The target is a DUF960 domain-containing protein from Enterococcus.

Target sequence: MFQNKGQRYVTKGVMDSLPVELQALCWNLIDQNSQKQLPLDYLQIFEFSTEKGNQKLVHRQEEPEERKEYLISPKLRLKSVSQKIWVIDSGEYQTMLLPEEY

Starting minibinder sequence: SEEEEEEEEIEISGTIRADNLLEALRAYEEVLRRAFREHGATRAPIEPEFRGDYSFDDLDAPVPVEIRFRPRLFRPRN

Computed backbone of the complex, before any changes:
């Protein structure tokens, strides 16, 4: 999955909920793993939360099970976000969406 | 019958060049917001390729950043 970049889309819901800088970060993390030829699940899960005033991101997938945790630099000048974002590879294209949009 | 509603495919393409990642991202955001507003899309294409020696740890580092984006809006829900 994600081995062919294809066309990529973002939903209006994501645009209303997640700053573009964090959207770009999510795509970049997928691309880094793809370039390393790591096995990627069709569903990539991004969980944004606030921890002691810091923006935290958990990037995970179910098959194979992987989980990575990041602290987001304050230089992004972002308001704190608590949000779950999905990226789904449907074969011909990839979409970043809110879980409730699925 | 087997008719589907018409889809409108609208092309958005171009290149953003900026002197740091933050400026590039802000220009990119404007492209995406325009797509939702002016083209009636419920989802917008994003350009997959960011080039440059940038880091999300330092958005305003003075490094050239280029974003190439290519088109296709969907109006889903035919």
């Amino acid at each position: 999955m994600f081995q062919n970049k294809g066309q990529r889309y973002v939903t209006k819901g994501v645009m209303d909920s997640l700053p573009v800088e964090l959207q770009a970060l999510c795509w970049n993390l997928i691309d880094q793993n793809s370039q390393k030829q790591l096995p990627l699940d069709y569903l990539q899960i991004f969980e944004f939360s606030t921890e002691k005033g810091n923006q935290k991101l958990v990037h995970r997938q179910e098959e194979p099970e992987e989980r990575k945790e990041y602290l987001i630099s304050p230089k992004l000048r972002l308001k704190s976000v608590s949000q779950k974002i999905w990226v789904i590879d449907s074969g011909e294209y990839q979409t970043m969406l809110l879980p409730e949009e699925y | 019958s087997e008719e589907e509603e018409e889809e409108e495919e609208i092309e958005i393409s171009g290149t953003i060049r900026a002197d740091n990642l933050l400026e590039a991202l802000r220009a990119y955001e404007e492209v995406l917001r325009r797509a939702f507003r002016e083209h009636g899309a419920t989802r917008a294409p994003i350009e997959p390729e960011f080039r440059g020696d940038y880091s999300f740890d330092d958005l305003d580092a003075p490094v050239p950043v280029e974003i190439r984006f290519r088109p296709r809006l969907f109006r889903p829900r035919n």

All structures and binding effects here are computed rather than measured, and it would take experiments to confirm them.

## Mutant 1: D57K

D57K is predicted to leave binding about the same. Neither Asp nor Lys at this binder loop position keeps a steady hold on the target, which probably explains why reversing the charge matters so little. Nearby, binder Asp58 loses its salt bridge to target Lys75, while binder Tyr54 gains a backbone hydrogen bond to target Asn28. The starting design remains the incumbent, the best so far.

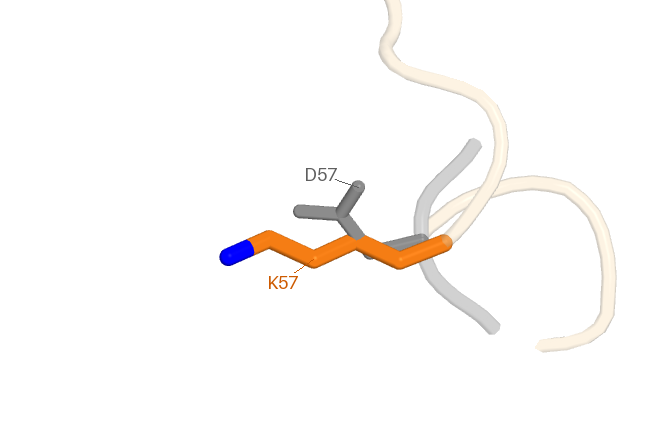
D57K with the old binder laid onto the new pose, old side chain gray and new orange; target residues, blue in close-ups, are too distant to draw here. Only one of the repeated predictions is pictured each time, with dashes for its possible hydrogen bonds; the discussion ignores those that don't recur across predictions.

## Mutant 2: L22E

L22E is computed to be neutral. Leu22, in the binder's first helix, only grazes target Glu21, and the glutamate replacing it has no lasting target contact. There seems to be little to lose here, and the incumbent stays.

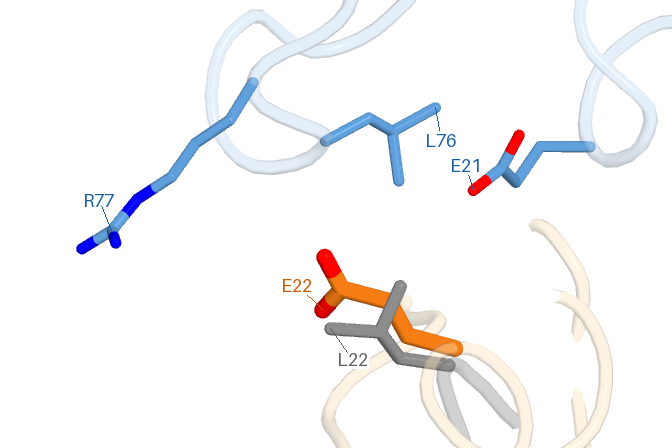
L22E with target Glu21, Leu76 and Arg77.

## Mutant 3: L32M

L32M is predicted to improve binding greatly. Both side chains reach from the binder's first helix to target Met15. Methionine is unbranched and more flexible than leucine, so it may fit that hydrophobic surface more comfortably.

Elsewhere, binder Glu29 gains a hydrogen bond to the backbone of target Val20, and binder Ile46 and Phe56 pick up target Tyr9 and Glu21, respectively. Binder Asp58 gives up its salt bridge to target Lys75. This mutant becomes the incumbent.

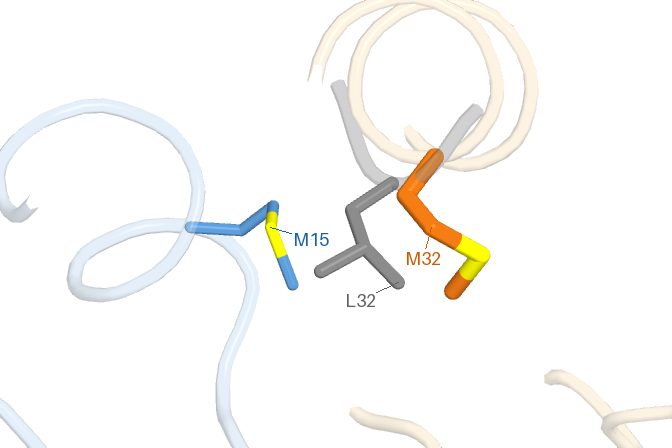
L32M beside target Met15, with the old binder laid onto the new pose.

## Mutant 4: F36D

F36D is computed to be strongly unfavorable. In the incumbent, Phe36 on the first helix lies against target Thr11, Lys12 and Met15. With aspartate there, the complex cannot be modelled reliably, so its contacts are unknown. A short, charged side chain probably cannot replace the ring's broad nonpolar surface, and would be costly to bury.

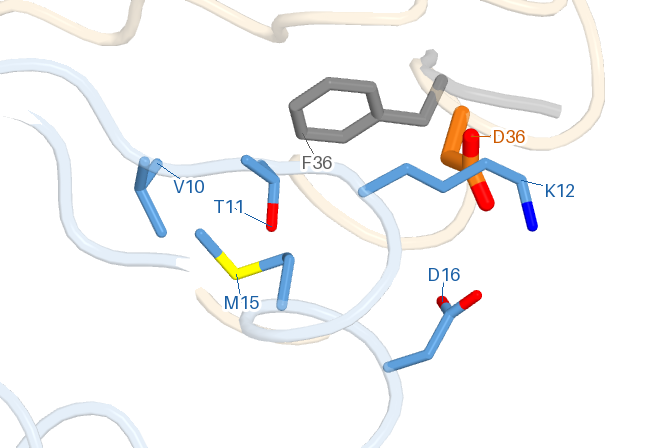
F36D laid onto the earlier design's pose, with target Val10, Thr11, Lys12, Met15 and Asp16.

## Mutant 5: E29V

E29V is predicted to impair binding. Glu29, in the binder's first helix, touches target Val20 and hydrogen bonds to its backbone, but sits near the like charge of target Glu21. Valine removes that charge and keeps the Val20 contact, yet its side chain cannot hydrogen bond. Binder Arg33 also loses its bond to the backbone of target Met15, while gaining a salt bridge to target Asp16. The lost bonds may outweigh the electrostatic relief.

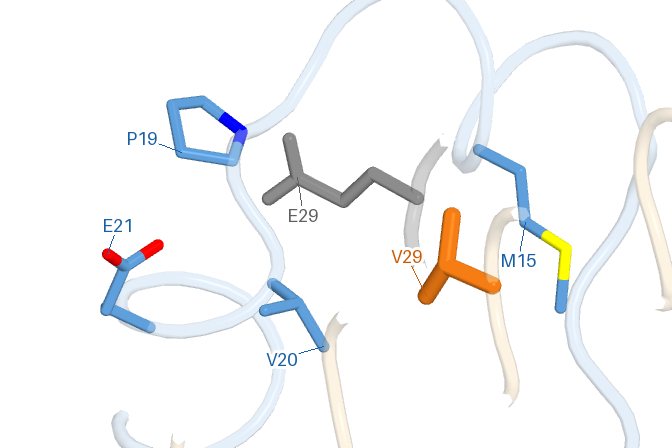
E29V with target Met15, Pro19, Val20 and Glu21.

## Mutant 6: A44I

A44I is computed to be very unfavorable. Ala44, in the binder's third strand, pairs backbone to backbone with target Val10, and isoleucine preserves that hydrogen bond. Farther away, binder Glu29 loses its bond to target Val20, and binder Phe56 moves from target Glu21 to Asn28. One reading is that the added bulk shifts how the binder sits.

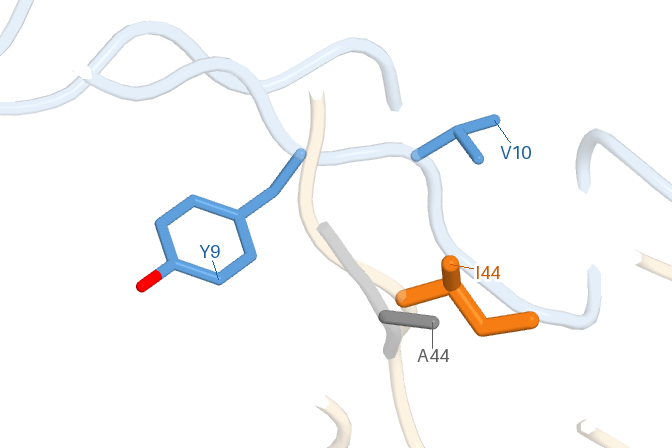
A44I next to target Tyr9 and Val10.

## Mutant 7: E29D

Made on the L32M incumbent, E29D is predicted to impair binding severely. The shorter acid still touches target Val20 but no longer hydrogen bonds to its backbone. Along the same helix, binder Tyr28, Met32 and Phe36 lose contact with target Val20, Met15 and Thr11, respectively, while binder Leu22 and Arg26 meet target Glu21. This suggests that, in this background, the helix settles into a less useful position.

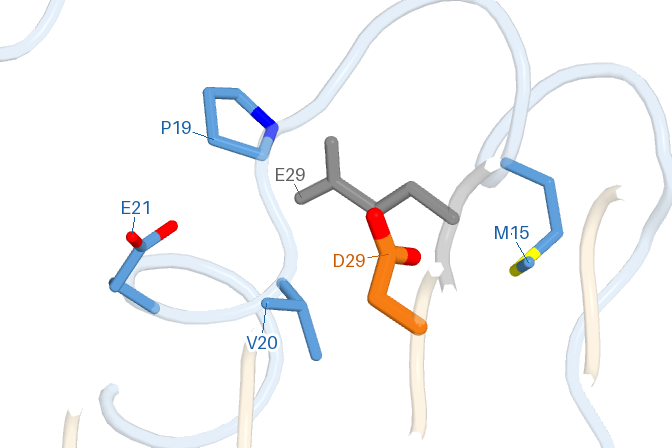
E29D with target Met15, Pro19, Val20 and Glu21.

## Mutant 8: R43N

R43N is computed to be highly unfavorable. Arg43, in the binder's third strand, rests against target Tyr9, whereas asparagine only brushes target Tyr9, Val10 and Thr11. Binder Arg33 also loses contact with target Met15. Asparagine may offer too little surface to the aromatic ring, although these modest changes do not fully explain so large an effect.

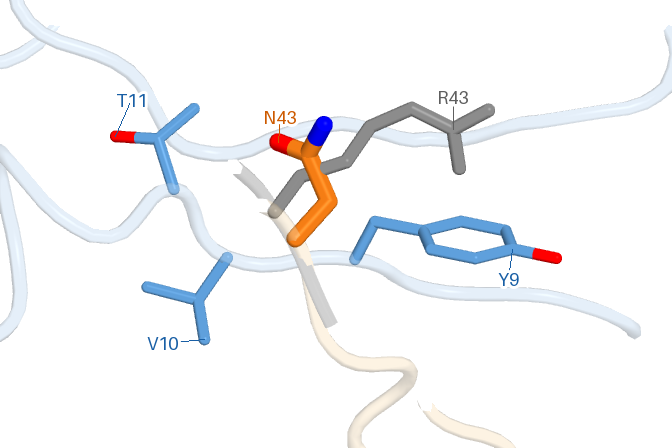
R43N alongside target Tyr9, Val10 and Thr11.

## Mutant 9: I46Y

I46Y is predicted to impair binding greatly. Binder Ile46, in the loop just past the third strand, makes a backbone hydrogen bond with target Arg8 and nestles among target Arg8, Tyr9, Val10 and Trp27. Tyrosine keeps the bond but trades target Tyr9 for Ala24, and neighboring binder Pro45 loses target Gln7. A long, flat ring with a polar tip probably fits this spot less well than a compact aliphatic group.

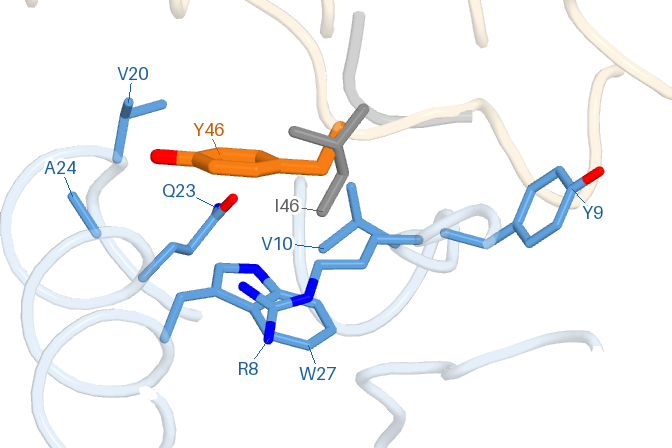
I46Y among target residues including Arg8, Tyr9, Val10, Ala24 and Trp27.

## Mutant 10: L59V

L59V is computed to be unfavorable. From a binder loop, Leu59 spans target Glu21 and Leu76. Valine, one carbon shorter, retains only the Leu76 contact. A new contact between binder Glu29 and target Pro19 apparently does not make up for the reduced reach.

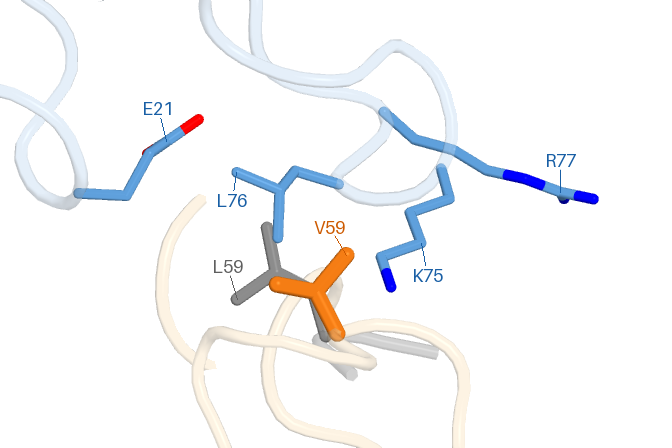
L59V with target Glu21, Lys75, Leu76 and Arg77.

## Mutant 11: T42S

T42S is predicted to impair binding sharply. Either residue at this position in the binder's third strand makes a backbone hydrogen bond with target Lys12. The losses are elsewhere, as binder Phe56 and Leu59 both leave target Glu21. Threonine's beta branch may help hold the strand in shape, but the local contacts do not account for the result.

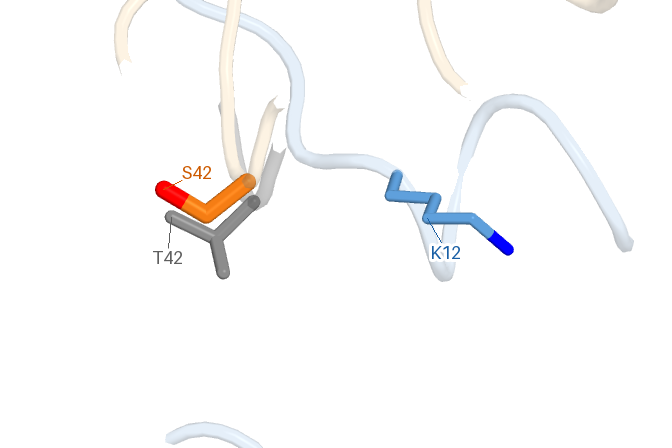
T42S beside target Lys12.

## Mutant 12: L59W

L59W is computed to be unfavorable. Tryptophan keeps this binder loop in touch with target Glu21 but loses target Leu76, the reverse of what valine does. Binder Met32 also comes away from target Met15. With both a smaller and a larger replacement falling short, leucine looks like the best-sized of the three.

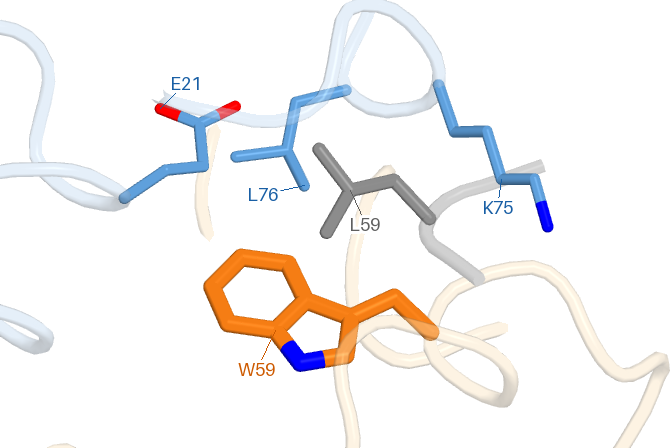
L59W with target Glu21, Lys75 and Leu76.

## Mutant 13: M32V

M32V is predicted to impair binding heavily. Valine still contacts target Met15, so merely touching that residue is not enough. Earlier in the helix, binder Leu25 loses target Val20 and binder Glu29 loses its hydrogen bond to the same residue. A short, beta-branched side chain is less suited to a helix and may change how this one lies on the target.

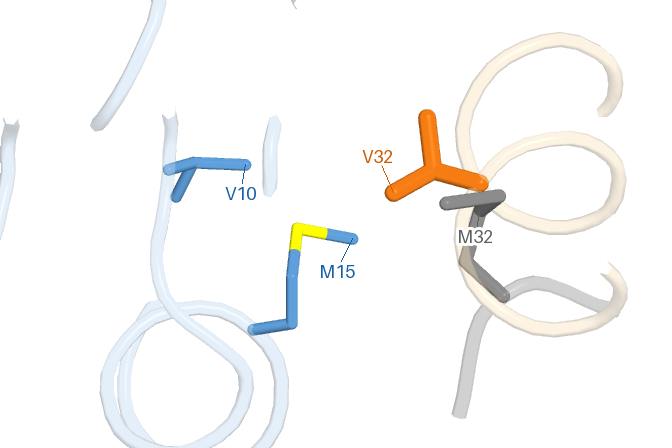
M32V near target Val10 and Met15.

## Mutant 14: M32I

M32I is computed to be strongly unfavorable as well. Isoleucine keeps the contact with target Met15, but binder Leu25 and Tyr28 leave target Val20, and the hydrogen bond from binder Glu29 disappears again. As with valine, binder Arg33 gains a salt bridge to target Asp16 without rescuing the mutant. Methionine outperforms all three branched residues, which points to shape mattering beyond hydrophobicity.

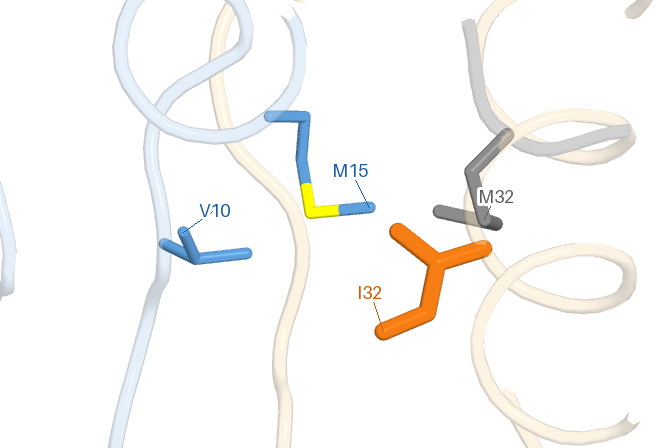
M32I near target Val10 and Met15.

## Mutant 15: L25H

L25H is predicted to impair binding. Leucine and histidine at this position in the binder's first helix both contact target Val20 and Glu21, so the contacts alone give no explanation. Plausibly, the polar imidazole ring is a poorer partner for the target valine's methyl groups. The incumbent still carries only L32M.

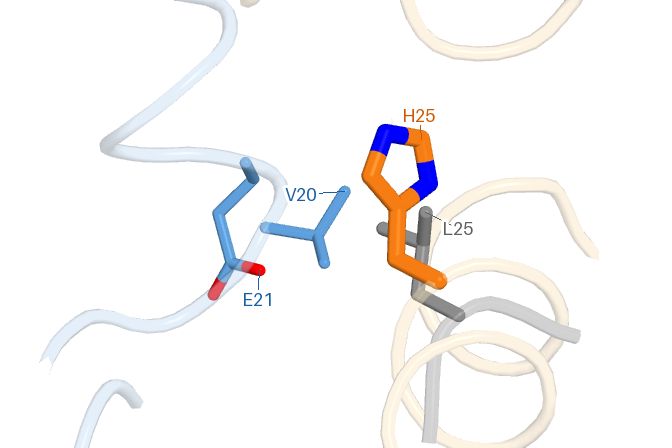
L25H against target Val20 and Glu21.

## Mutant 16: P45K

P45K is computed to be favorable. Pro45, in the binder's third strand, lies against target Gln7 and Tyr9. Lysine keeps both contacts and adds a hydrogen bond to Gln7, and removing proline may also let the strand relax. These benefits seem to outweigh the losses: binder Leu25 leaves target Val20, binder Glu29 no longer bonds to that residue's backbone, and binder Ile46 leaves target Tyr9. The incumbent is now L32M+P45K.

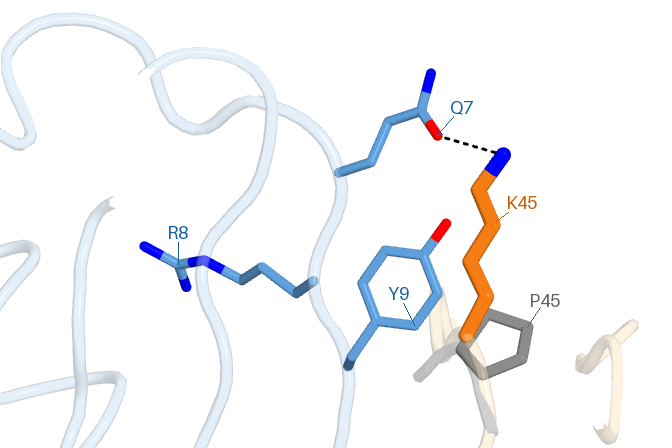
P45K with target Gln7, Arg8 and Tyr9.

## Mutant 17: E29D

Made on the L32M+P45K incumbent, E29D is predicted to improve binding. Here binder Glu29 touches target Val20 without bonding to its backbone, and aspartate restores that hydrogen bond, though it remains near the like charge of target Glu21. Binder Leu22 gains target Glu21 and Leu76, and binder Leu25 gains target Ala24, while binder Met32 and Phe36 lose target Met15 and Thr11, respectively.

This sequence differs from the strongly unfavorable mutant 7 only by P45K, so the effect of E29D depends on position 45. Perhaps the altered strand positions the helix so that the shorter acid fits. L32M+P45K+E29D becomes the incumbent.

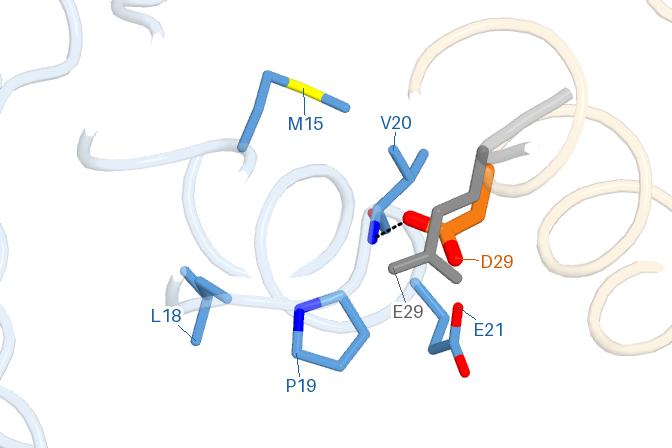
E29D with target Met15, Leu18, Pro19, Val20 and Glu21.

## Mutant 18: R43H

R43H leaves predicted binding essentially unchanged. In this incumbent, binder Arg43 only skims target Tyr9 through Lys12, and histidine does likewise. The contrast with R43N could reflect either histidine's larger surface or arginine's reduced role in this background. Arg43 is retained.

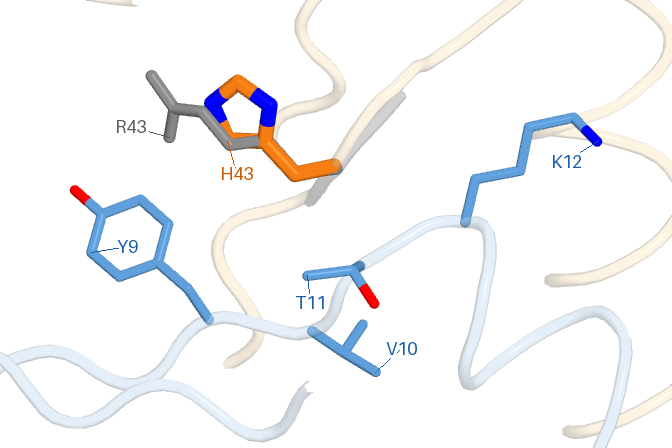
R43H alongside target Tyr9, Val10, Thr11 and Lys12.

## Mutant 19: A41D

A41D is computed to be unfavorable. In the binder loop leading into the third strand, both alanine and aspartate make only glancing contact with target Lys12, and no salt bridge forms. Binder Met32 even regains target Met15, so the contacts do not explain the decline. Aspartate may disturb the loop's preferred shape.

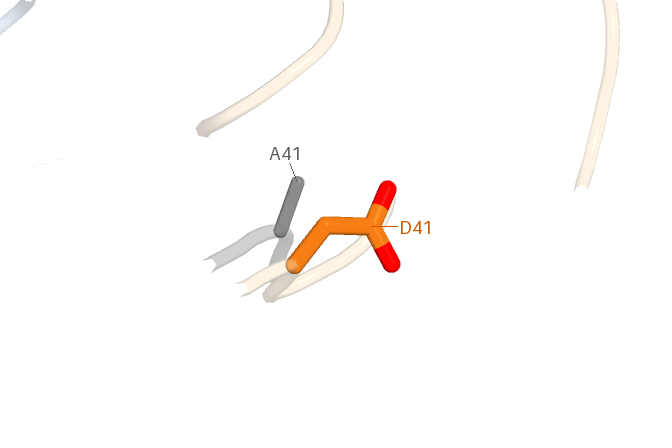
A41D, with no target residue near enough to draw.

## What the predictions favor

The best design overall is L32M+P45K+E29D. It is predicted to bind far better than the starting design, and its interface is modelled with confidence.

Final sequence: SEEEEEEEEIEISGTIRADNLLEALRAYDEVMRRAFREHGATRAKIEPEFRGDYSFDDLDAPVPVEIRFRPRLFRPRN

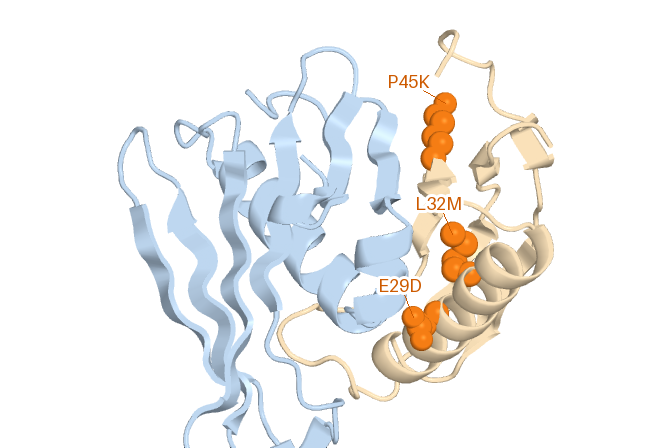
The whole final complex, with the target pale blue, the binder pale orange and side chains that differ from the start as orange spheres.

The predictions favor a binder that pairs its backbone with the target's strand region, through binder Thr42, Ala44 and Ile46 opposite target Lys12, Val10 and Arg8. Side chains matter even when those bonds survive. Threonine is preferred to serine at 42, small alanine to isoleucine at 44, and isoleucine to tyrosine at 46, beside target Trp27. At binder position 45, a lysine that bonds to target Gln7 is preferred to proline.

Along the binder's first helix, they favor nonpolar Leu25, flexible Met32 and aromatic Phe36, the last covering target Lys12 and Met15. The preference for Met32 comes from earlier backgrounds, since it no longer holds target Met15 in the final model. Binder position 29 does best with a side chain that hydrogen bonds to the backbone of target Val20: glutamate alongside Pro45, aspartate alongside Lys45. In the binder loop, medium-sized Leu59 suits target Leu76, and Phe56 covers target Ala24, Leu25 and Asn28, though no mutant tests it.

The changes to avoid in the binder are aspartate at 36 or 41, beta branching at 32, valine at 29, histidine at 25, asparagine at 43, extra bulk at 44 or 46, and valine or tryptophan at 59. Charge changes at the peripheral positions 22 and 57 bring no predicted gain. A rejected mutation can still deserve another look once a different part of the interface has changed.